The target is an NAD(P)H-dependent FMN reductase from Propionibacteriaceae: MAIKLIVTSTRPRRNGVDIAAAVAPLIAQGAGCDVEIVDLREVALPFLDEPEMPAMGKYTEPSTQAWSEVVKPADAVVFLTPEYNGGYTAAAKNAIDTLFHEWDGKVAAVVGYGWGGAGRAVPQLETIMGNVKMNVLEGPVLMSFGEHMTDEGLSVEPMVAGYGAELTALGKRINQAIELRPEMQAA

The starting binder is a nanobody: QVQLVESGGGLVQAGGSLRLSCAASGFTVSDYYMAWFRRAPGKEREFVAYIAPGSDSTEYTDSVKGRFTISRDHAKNTVSLQMNSLRPEDTAVYYCAKIEDSGGADDFYWGQGTRVTVSA

Predicted complex (target, then binder):
């Protein structure tokens, strides 16, 4: 069972890497398996540059092919998103747009963070994820900065720890959703 | 230019009330997360409350829940903090903040602050 936690922020001074490091073990605890962190800054996708529609599955660009090889073997993906300008990140949209068939039926969840836990960004991202036919789990985890943001920056580990029960429960729901897929039941 | 001007601070007895106001210019308060922070003597500036753009949903630090109310007035371009049942531990300089949402909400524009002193 392969769960990938996708860091969708890419700016140099982002919080997403530290947040993912704190979130991954809690999801892993609930899911009963390791969670791999996938950093979109390191994946470094160009804007979609395939000559054919991704829906045709005729990928020619090495970056597209590499991204497909990351996503295809994942049983579940978890998007970790801030809220930028009231929405999700351009990197997240581009990562989703680059592929098509790899998303169909894939178990998917969102973890948001920010002053309202990315409460505006998360529903928008969920809509896009559903349009490419991901199996989007209800009940995203929305982590609010609140008292954890000070002059000195975000206190990541205390913030994430406050959502430990929700993140562990999300891991359990991811495992359950993977086990209910037809191919898993036939195995 | 972004400017935030707090007012309404003062000396009040424990159990009393104050209403702080933050007049904003250079941006529309309804488009951003707006917050109140406070700095007690010898302490770091701590979060008090925020109000979200659009939905006006709010969050408060635990020590002020049920006593403080953040609100905004779009027509006046102001944010307010109604503080009831004040306690001596609420003594602080209170700062209005605009939260910059372009890069993960870790930048603030601060006002100059308004002093609140709560006497026993």

The site centres on target W115, a loop residue surrounded by the binder's aromatic side chains. The target also offers a basic patch (R11, R13), a hydrophobic patch (F145, M149, L154) and the acidic D151. Numbering is sequential along each chain and follows no antibody scheme. All structures and outcomes here are computed rather than measured.

Binder G103, in CDR3, makes a backbone hydrogen bond to target R11, while G104 only grazes the site. If the starting design acquires G103S/G104I, which way does binding move?

Prediction: Probably nowhere, so the starting design remains the current lead. S103 rests against target P82 and Y84, and I104 against R13. Binder D101 trades its salt bridge to target R120 for one to R11, and gains and losses may cancel.

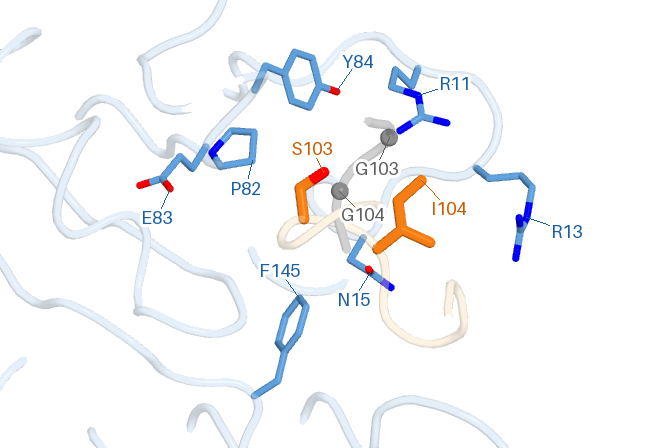
G103S/G104I near target R11, R13 and Y84, with old side chains gray, new ones orange and target residues blue. Each close-up shows one of several predicted models, with close polar atoms joined by dashes; a bond that most other predictions lack is treated as absent in the text.

Binder Y50 (CDR2) presses on target W115 and hydrogen-bonds to its backbone, and F108 (CDR3) touches W115 and M149. Should I worry about Y50N/F108L?

Prediction: No, it should enhance binding, and it becomes the current lead. Both smaller side chains only brush W115. Less crowding around the tryptophan is possible, but the contacts do not explain the gain.

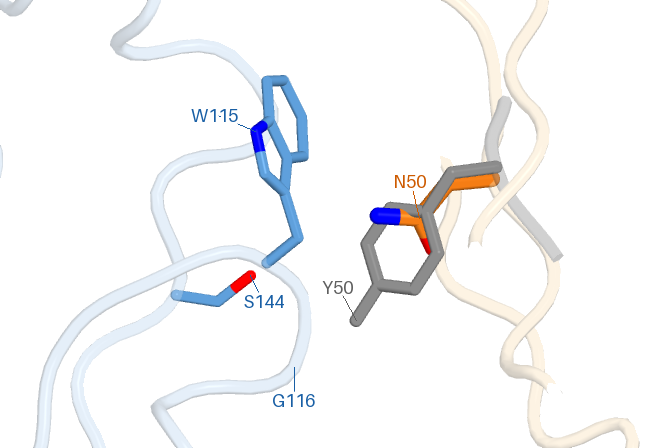
Y50N beside target W115, G116 and S144.

Binder Y33 (CDR1) lies against target W115 and G116. D101 (CDR3) pairs with target R120 and hydrogen-bonds to the N85 and G86 backbone, close to the acidic E83. Does Y33P/D101G improve, impair or maintain binding?

Prediction: It likely impairs binding severely and is dropped. The binder shifts, with P33 still on W115 but G101 hardly engaged. Losing the aspartate's polar bonds could be responsible, as could proline's constraint on CDR1.

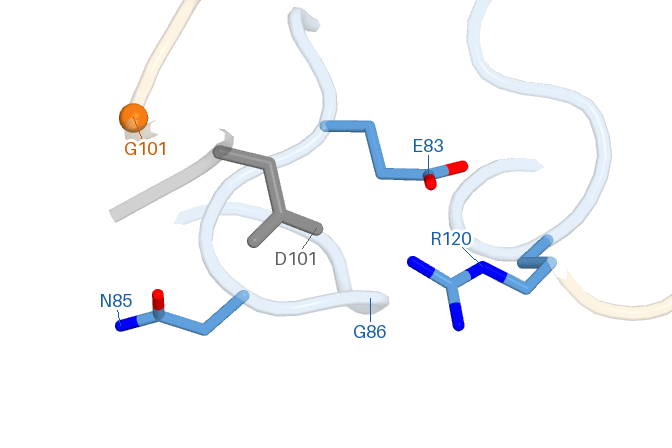
D101G with target E83, N85, G86 and R120.

In CDR3, G104 skims target R11 and Y84, and D106 forms a salt bridge with R11. Is G104R/D106W an improvement?

Prediction: No, a regression, and the current lead stands. Both new side chains lean on target R13. Removing an acid and adding a positive charge probably suits this basic patch poorly.

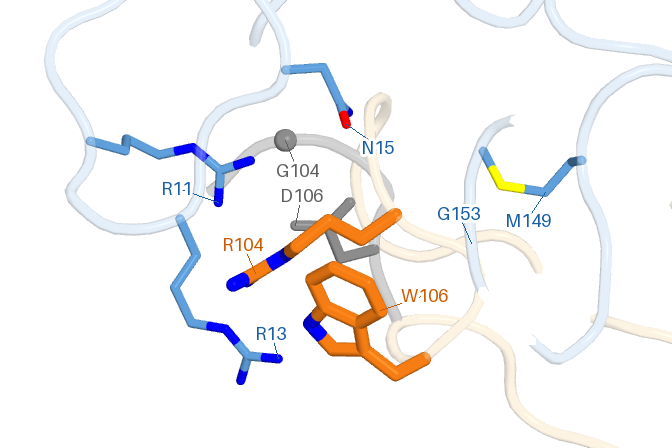
G104R/D106W near target R11, R13 and N15, with the old binder laid onto the new pose.

Binder D31 (CDR1) has no lasting target contact, and N50 lightly touches target W115. Would D31G/N50D loosen the binder's grip?

Prediction: Yes, its modelled grip loosens greatly, and neither replacement is kept. The variant cannot be placed reliably on the target, so contacts offer no explanation. One possibility is that a charge is costly beside the tryptophan ring.

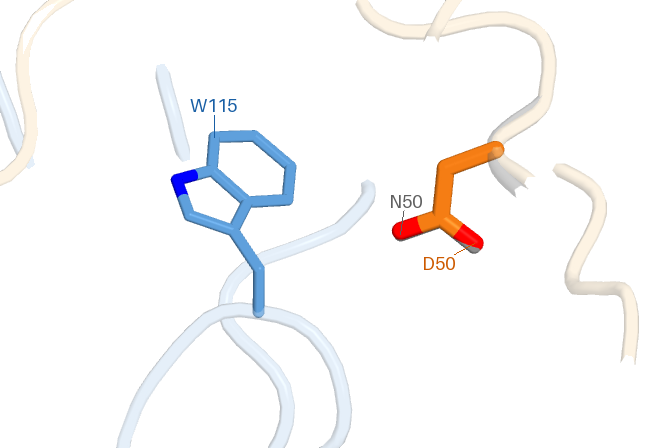
N50D near target W115, with the variant laid onto the earlier design's pose.

Binder Y33 covers target W115 and G116, while in CDR3, S102 just reaches target N85 and G104 grazes R11 and Y84. Is Y33F/S102A/G104N a help, a hindrance or neither?

Prediction: A help, and it becomes the current lead. F33 preserves the packing without a hydroxyl. The backbones of A102 and N104 hydrogen-bond to target W115, and N104 also meets R11. A better-seated CDR3 may explain the gain, though no replacement can be credited alone.

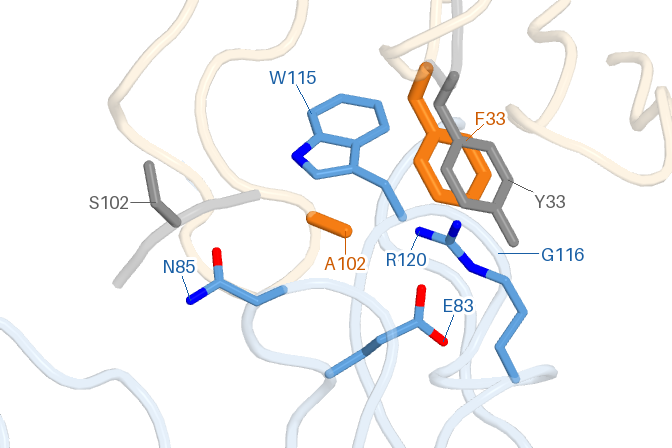
Y33F and S102A with target N85, W115 and G116.

The backbone of binder G103 now bonds to target E83. That of A105, also in CDR3, bonds to target N15 while the residue sits against F145, M149 and L154. Which way would G103A/A105T move binding?

Prediction: Upward, most likely, making this the current lead. A103 rests on target Y84 and bonds through its backbone to N15, while T105 keeps the hydrophobic patch. Binder L108 and framework W110 gain contact with target M149. The modest extra bulk plausibly fills the site more snugly.

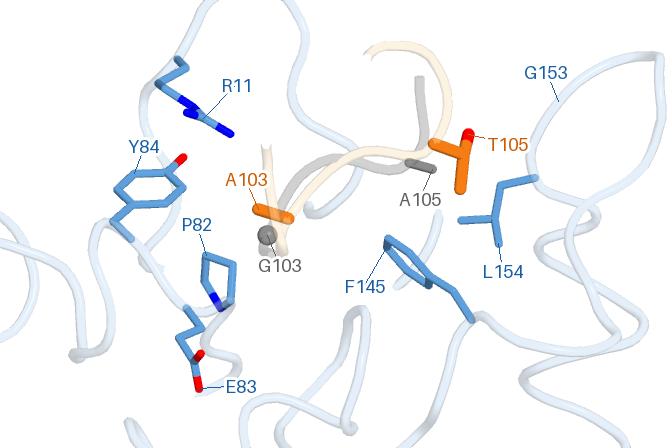
G103A/A105T with target E83, Y84, F145 and L154.

In CDR3, I99 touches target W115, A103 meets N15 and Y84, and L108 spans W115 and M149. Is I99V/A103V/L108N cause for concern?

Prediction: Yes, binding is expected to worsen sharply, so the current lead stays. The binder changes position, and although V99 holds W115, V103 moves to R11 and N108 loses steady contact. Binder A102 also loses its backbone bond to W115. A branched residue at 103 may displace the loop, and asparagine probably substitutes poorly for leucine against hydrophobic partners.

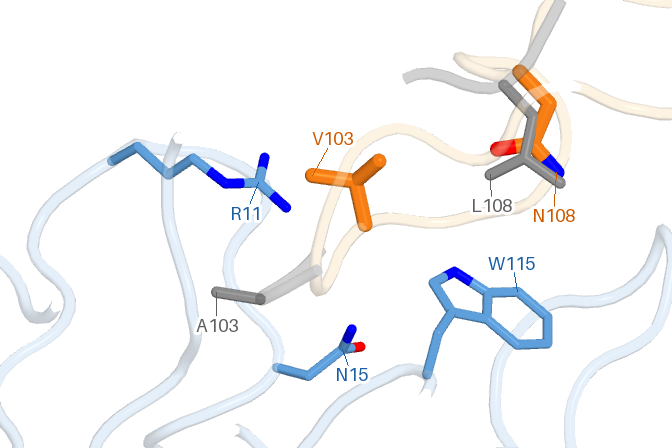
A103V and L108N near target R11, N15 and W115, with the old binder laid onto the new pose.

Binder P53 (CDR2) brushes target R120, D101 now pairs with R11, and L108 lies on W115 and M149. Would you expect P53Y/D101L/L108Y to improve, impair or maintain binding?

Prediction: It likely impairs binding heavily and is set aside. No dependable bound arrangement emerges, which leaves the cause uncertain. Loss of the charge at 101 is a candidate, but so is the bulk of the tyrosines.

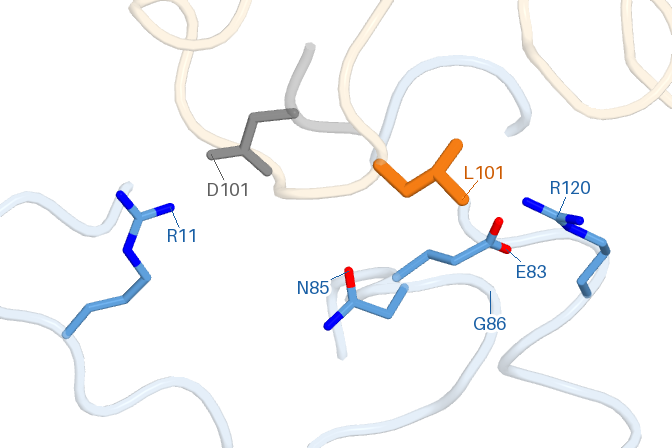
D101L with target R11, E83, N85 and R120.

Binder A103 sits by target N15 and Y84, T105 on the hydrophobic patch, and L108 on W115 and M149. Does A103F/T105W/L108F improve on the current lead?

Prediction: No, it is a large regression and is not kept. F103 makes only glancing contact, W105 lies on target M149, T150 and D151, and F108 retains W115 alone. Binder framework F37 comes away from W115 and M149. The rings together seem too large for CDR3 to stay seated.

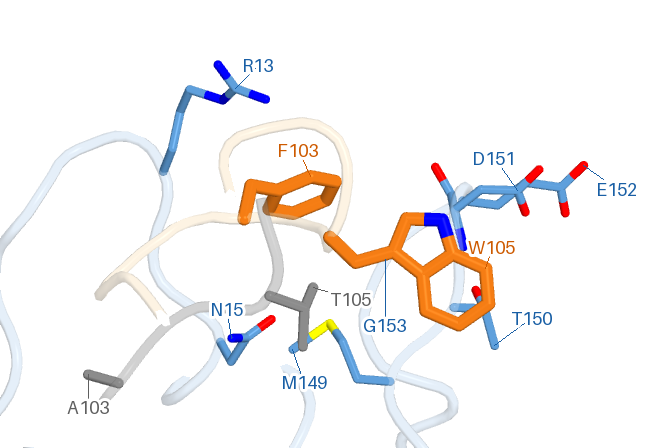
A103F and T105W near target N15, M149, T150 and D151, with the old binder laid onto the new pose.

With binder A103 still at target N15 and Y84, and T105 at F145, M149 and L154, would A103S/T105P lose grip?

Prediction: No, its computed grip stays about the same, and the current lead is retained. S103 keeps Y84, while P105 keeps the hydrophobic patch and adds N15. Both positions appear to accept other compact side chains.

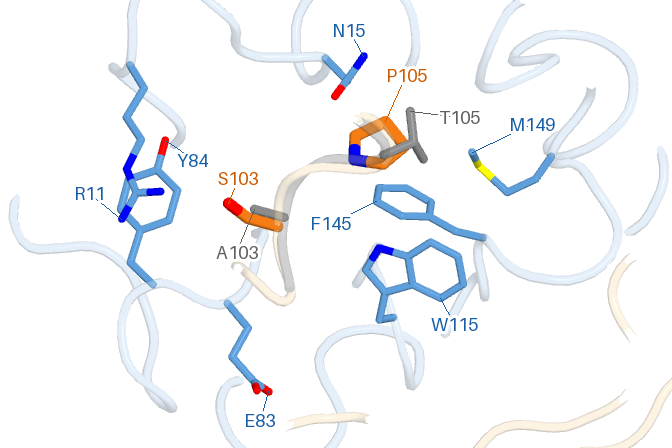
A103S/T105P with target N15, Y84, F145 and M149.

Binder N50 skims target W115 and G116. N104 hydrogen-bonds to the target R13 backbone and, through its own backbone, to W115. What is your verdict on N50Y/N104K: help, hindrance or neither?

Prediction: A major hindrance, so it is discarded. Y50 meets W115 and bonds to the G116 backbone, but K104, lying against target R11, brings its positive charge close to R13. Binder L108 and W110 lose target M149. Repulsion is a plausible cause, and renewed crowding at 50 may contribute.

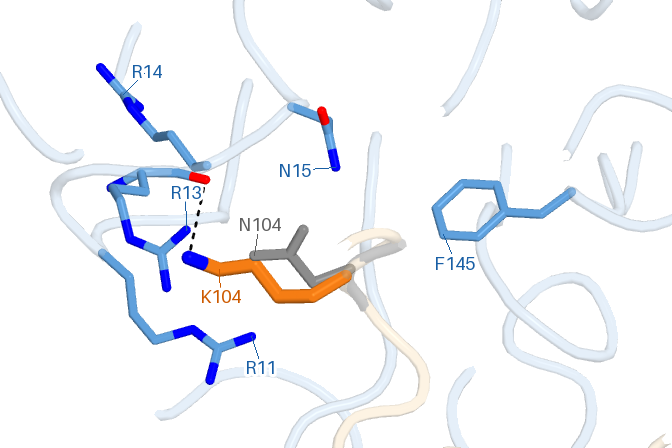
N104K among target R11, R13, R14 and N15.

Binder D101 forms a salt bridge with target R11, and A102 bonds backbone to backbone with W115. Supposing the current lead acquires D101G/A102V, where does binding go?

Prediction: Steeply downward, most likely, and the current lead is unchanged. G101 and V102 scarcely reach the target, and binder N104 loses its backbone bond to W115 too. Removing the acid while adding a branched neighbour probably unseats this stretch of CDR3.

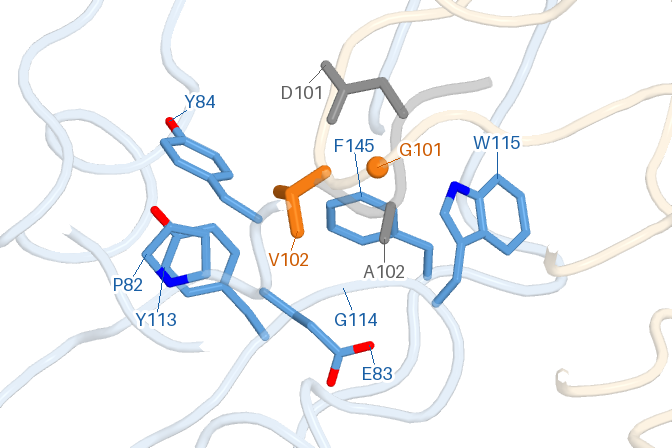
D101G/A102V with target E83, Y84 and W115.

Binder A102 and N104 both bond to target W115 through their backbones, and N104 also bonds to R13. Should A102S/N104I worry me?

Prediction: Yes, binding is expected to fall a long way, and the variant is dropped. The W115 bonds survive and S102 gains hydrogen bonds to target E83, but I104 cannot bond to R13 through its side chain. Binder D101 also loses its salt bridge to R11, and A103 its bond to N15. Since I104 is tolerated in the first step, the harm may lie more in losing this polar network than in isoleucine itself.

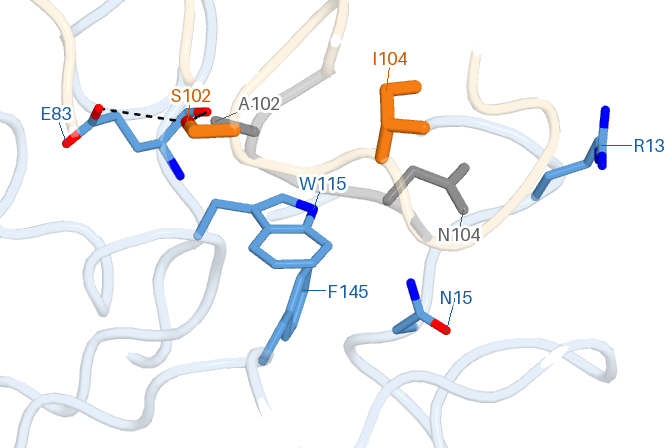
A102S/N104I with target R13, N15, E83 and W115.

Binder A103 contacts target N15 and Y84, and D106 now pairs with R13. By your estimate, does A103S/D106E improve, impair or maintain binding?

Prediction: It likely maintains binding, and the current lead stays. S103 rests on Y84, and E106 lies along R13 while pairing with R11, which binder D101 releases. Keeping a negative charge at 106 seems to matter more than which arginine it meets.

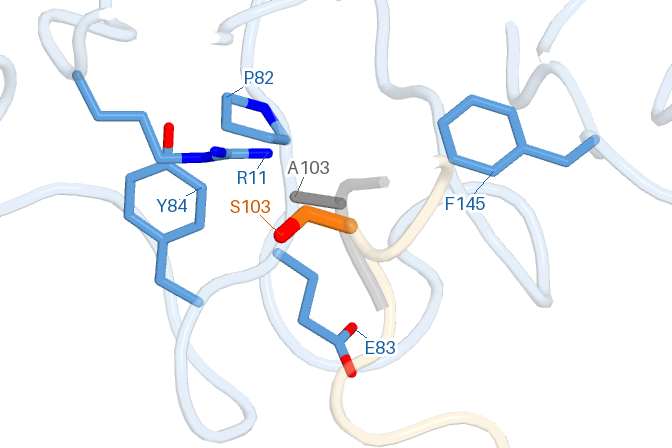
A103S with target R11, P82, E83 and Y84.

The best design overall combines Y50N/F108L, Y33F/S102A/G104N and G103A/A105T. It is predicted to bind far better than the start, with a confidently modelled interface: QVQLVESGGGLVQAGGSLRLSCAASGFTVSDYFMAWFRRAPGKEREFVANIAPGSDSTEYTDSVKGRFTISRDHAKNTVSLQMNSLRPEDTAVYYCAKIEDAANTDDLYWGQGTRVTVSA

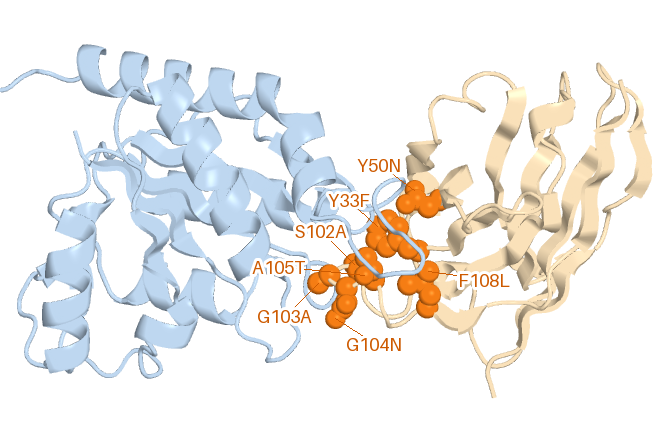
The final complex, with the target pale blue, the binder pale orange and side chains that differ from the start as orange spheres.

What does this target want from a binder?

The predictions favor a hydrophobic cradle for target W115, built from binder F33, F37, F47, I99 and L108, with backbone hydrogen bonds from A102 and N104. Binder F37, T105, L108 and W110 cover target M149. Acids at binder 101, 106 and 107 answer target R11 and R13. Binder R39 pairs with target D151 and E59 bonds to S144, though no step tests these.

They also favor a compact CDR3 tip: alanine at 102, alanine or serine at 103, a neutral hydrogen-bonding asparagine at 104, and threonine or proline at 105. Asparagine at 50 and leucine at 108 fare best among the residues tried there.

They disfavor removing D101, placing a positive charge at 104, enlarging 102 or 103 to valine, putting rings at 103, 105 or 108, and using aspartate or tyrosine at 50 or asparagine at 108. Every step changes several residues together, so each single-position preference remains an inference.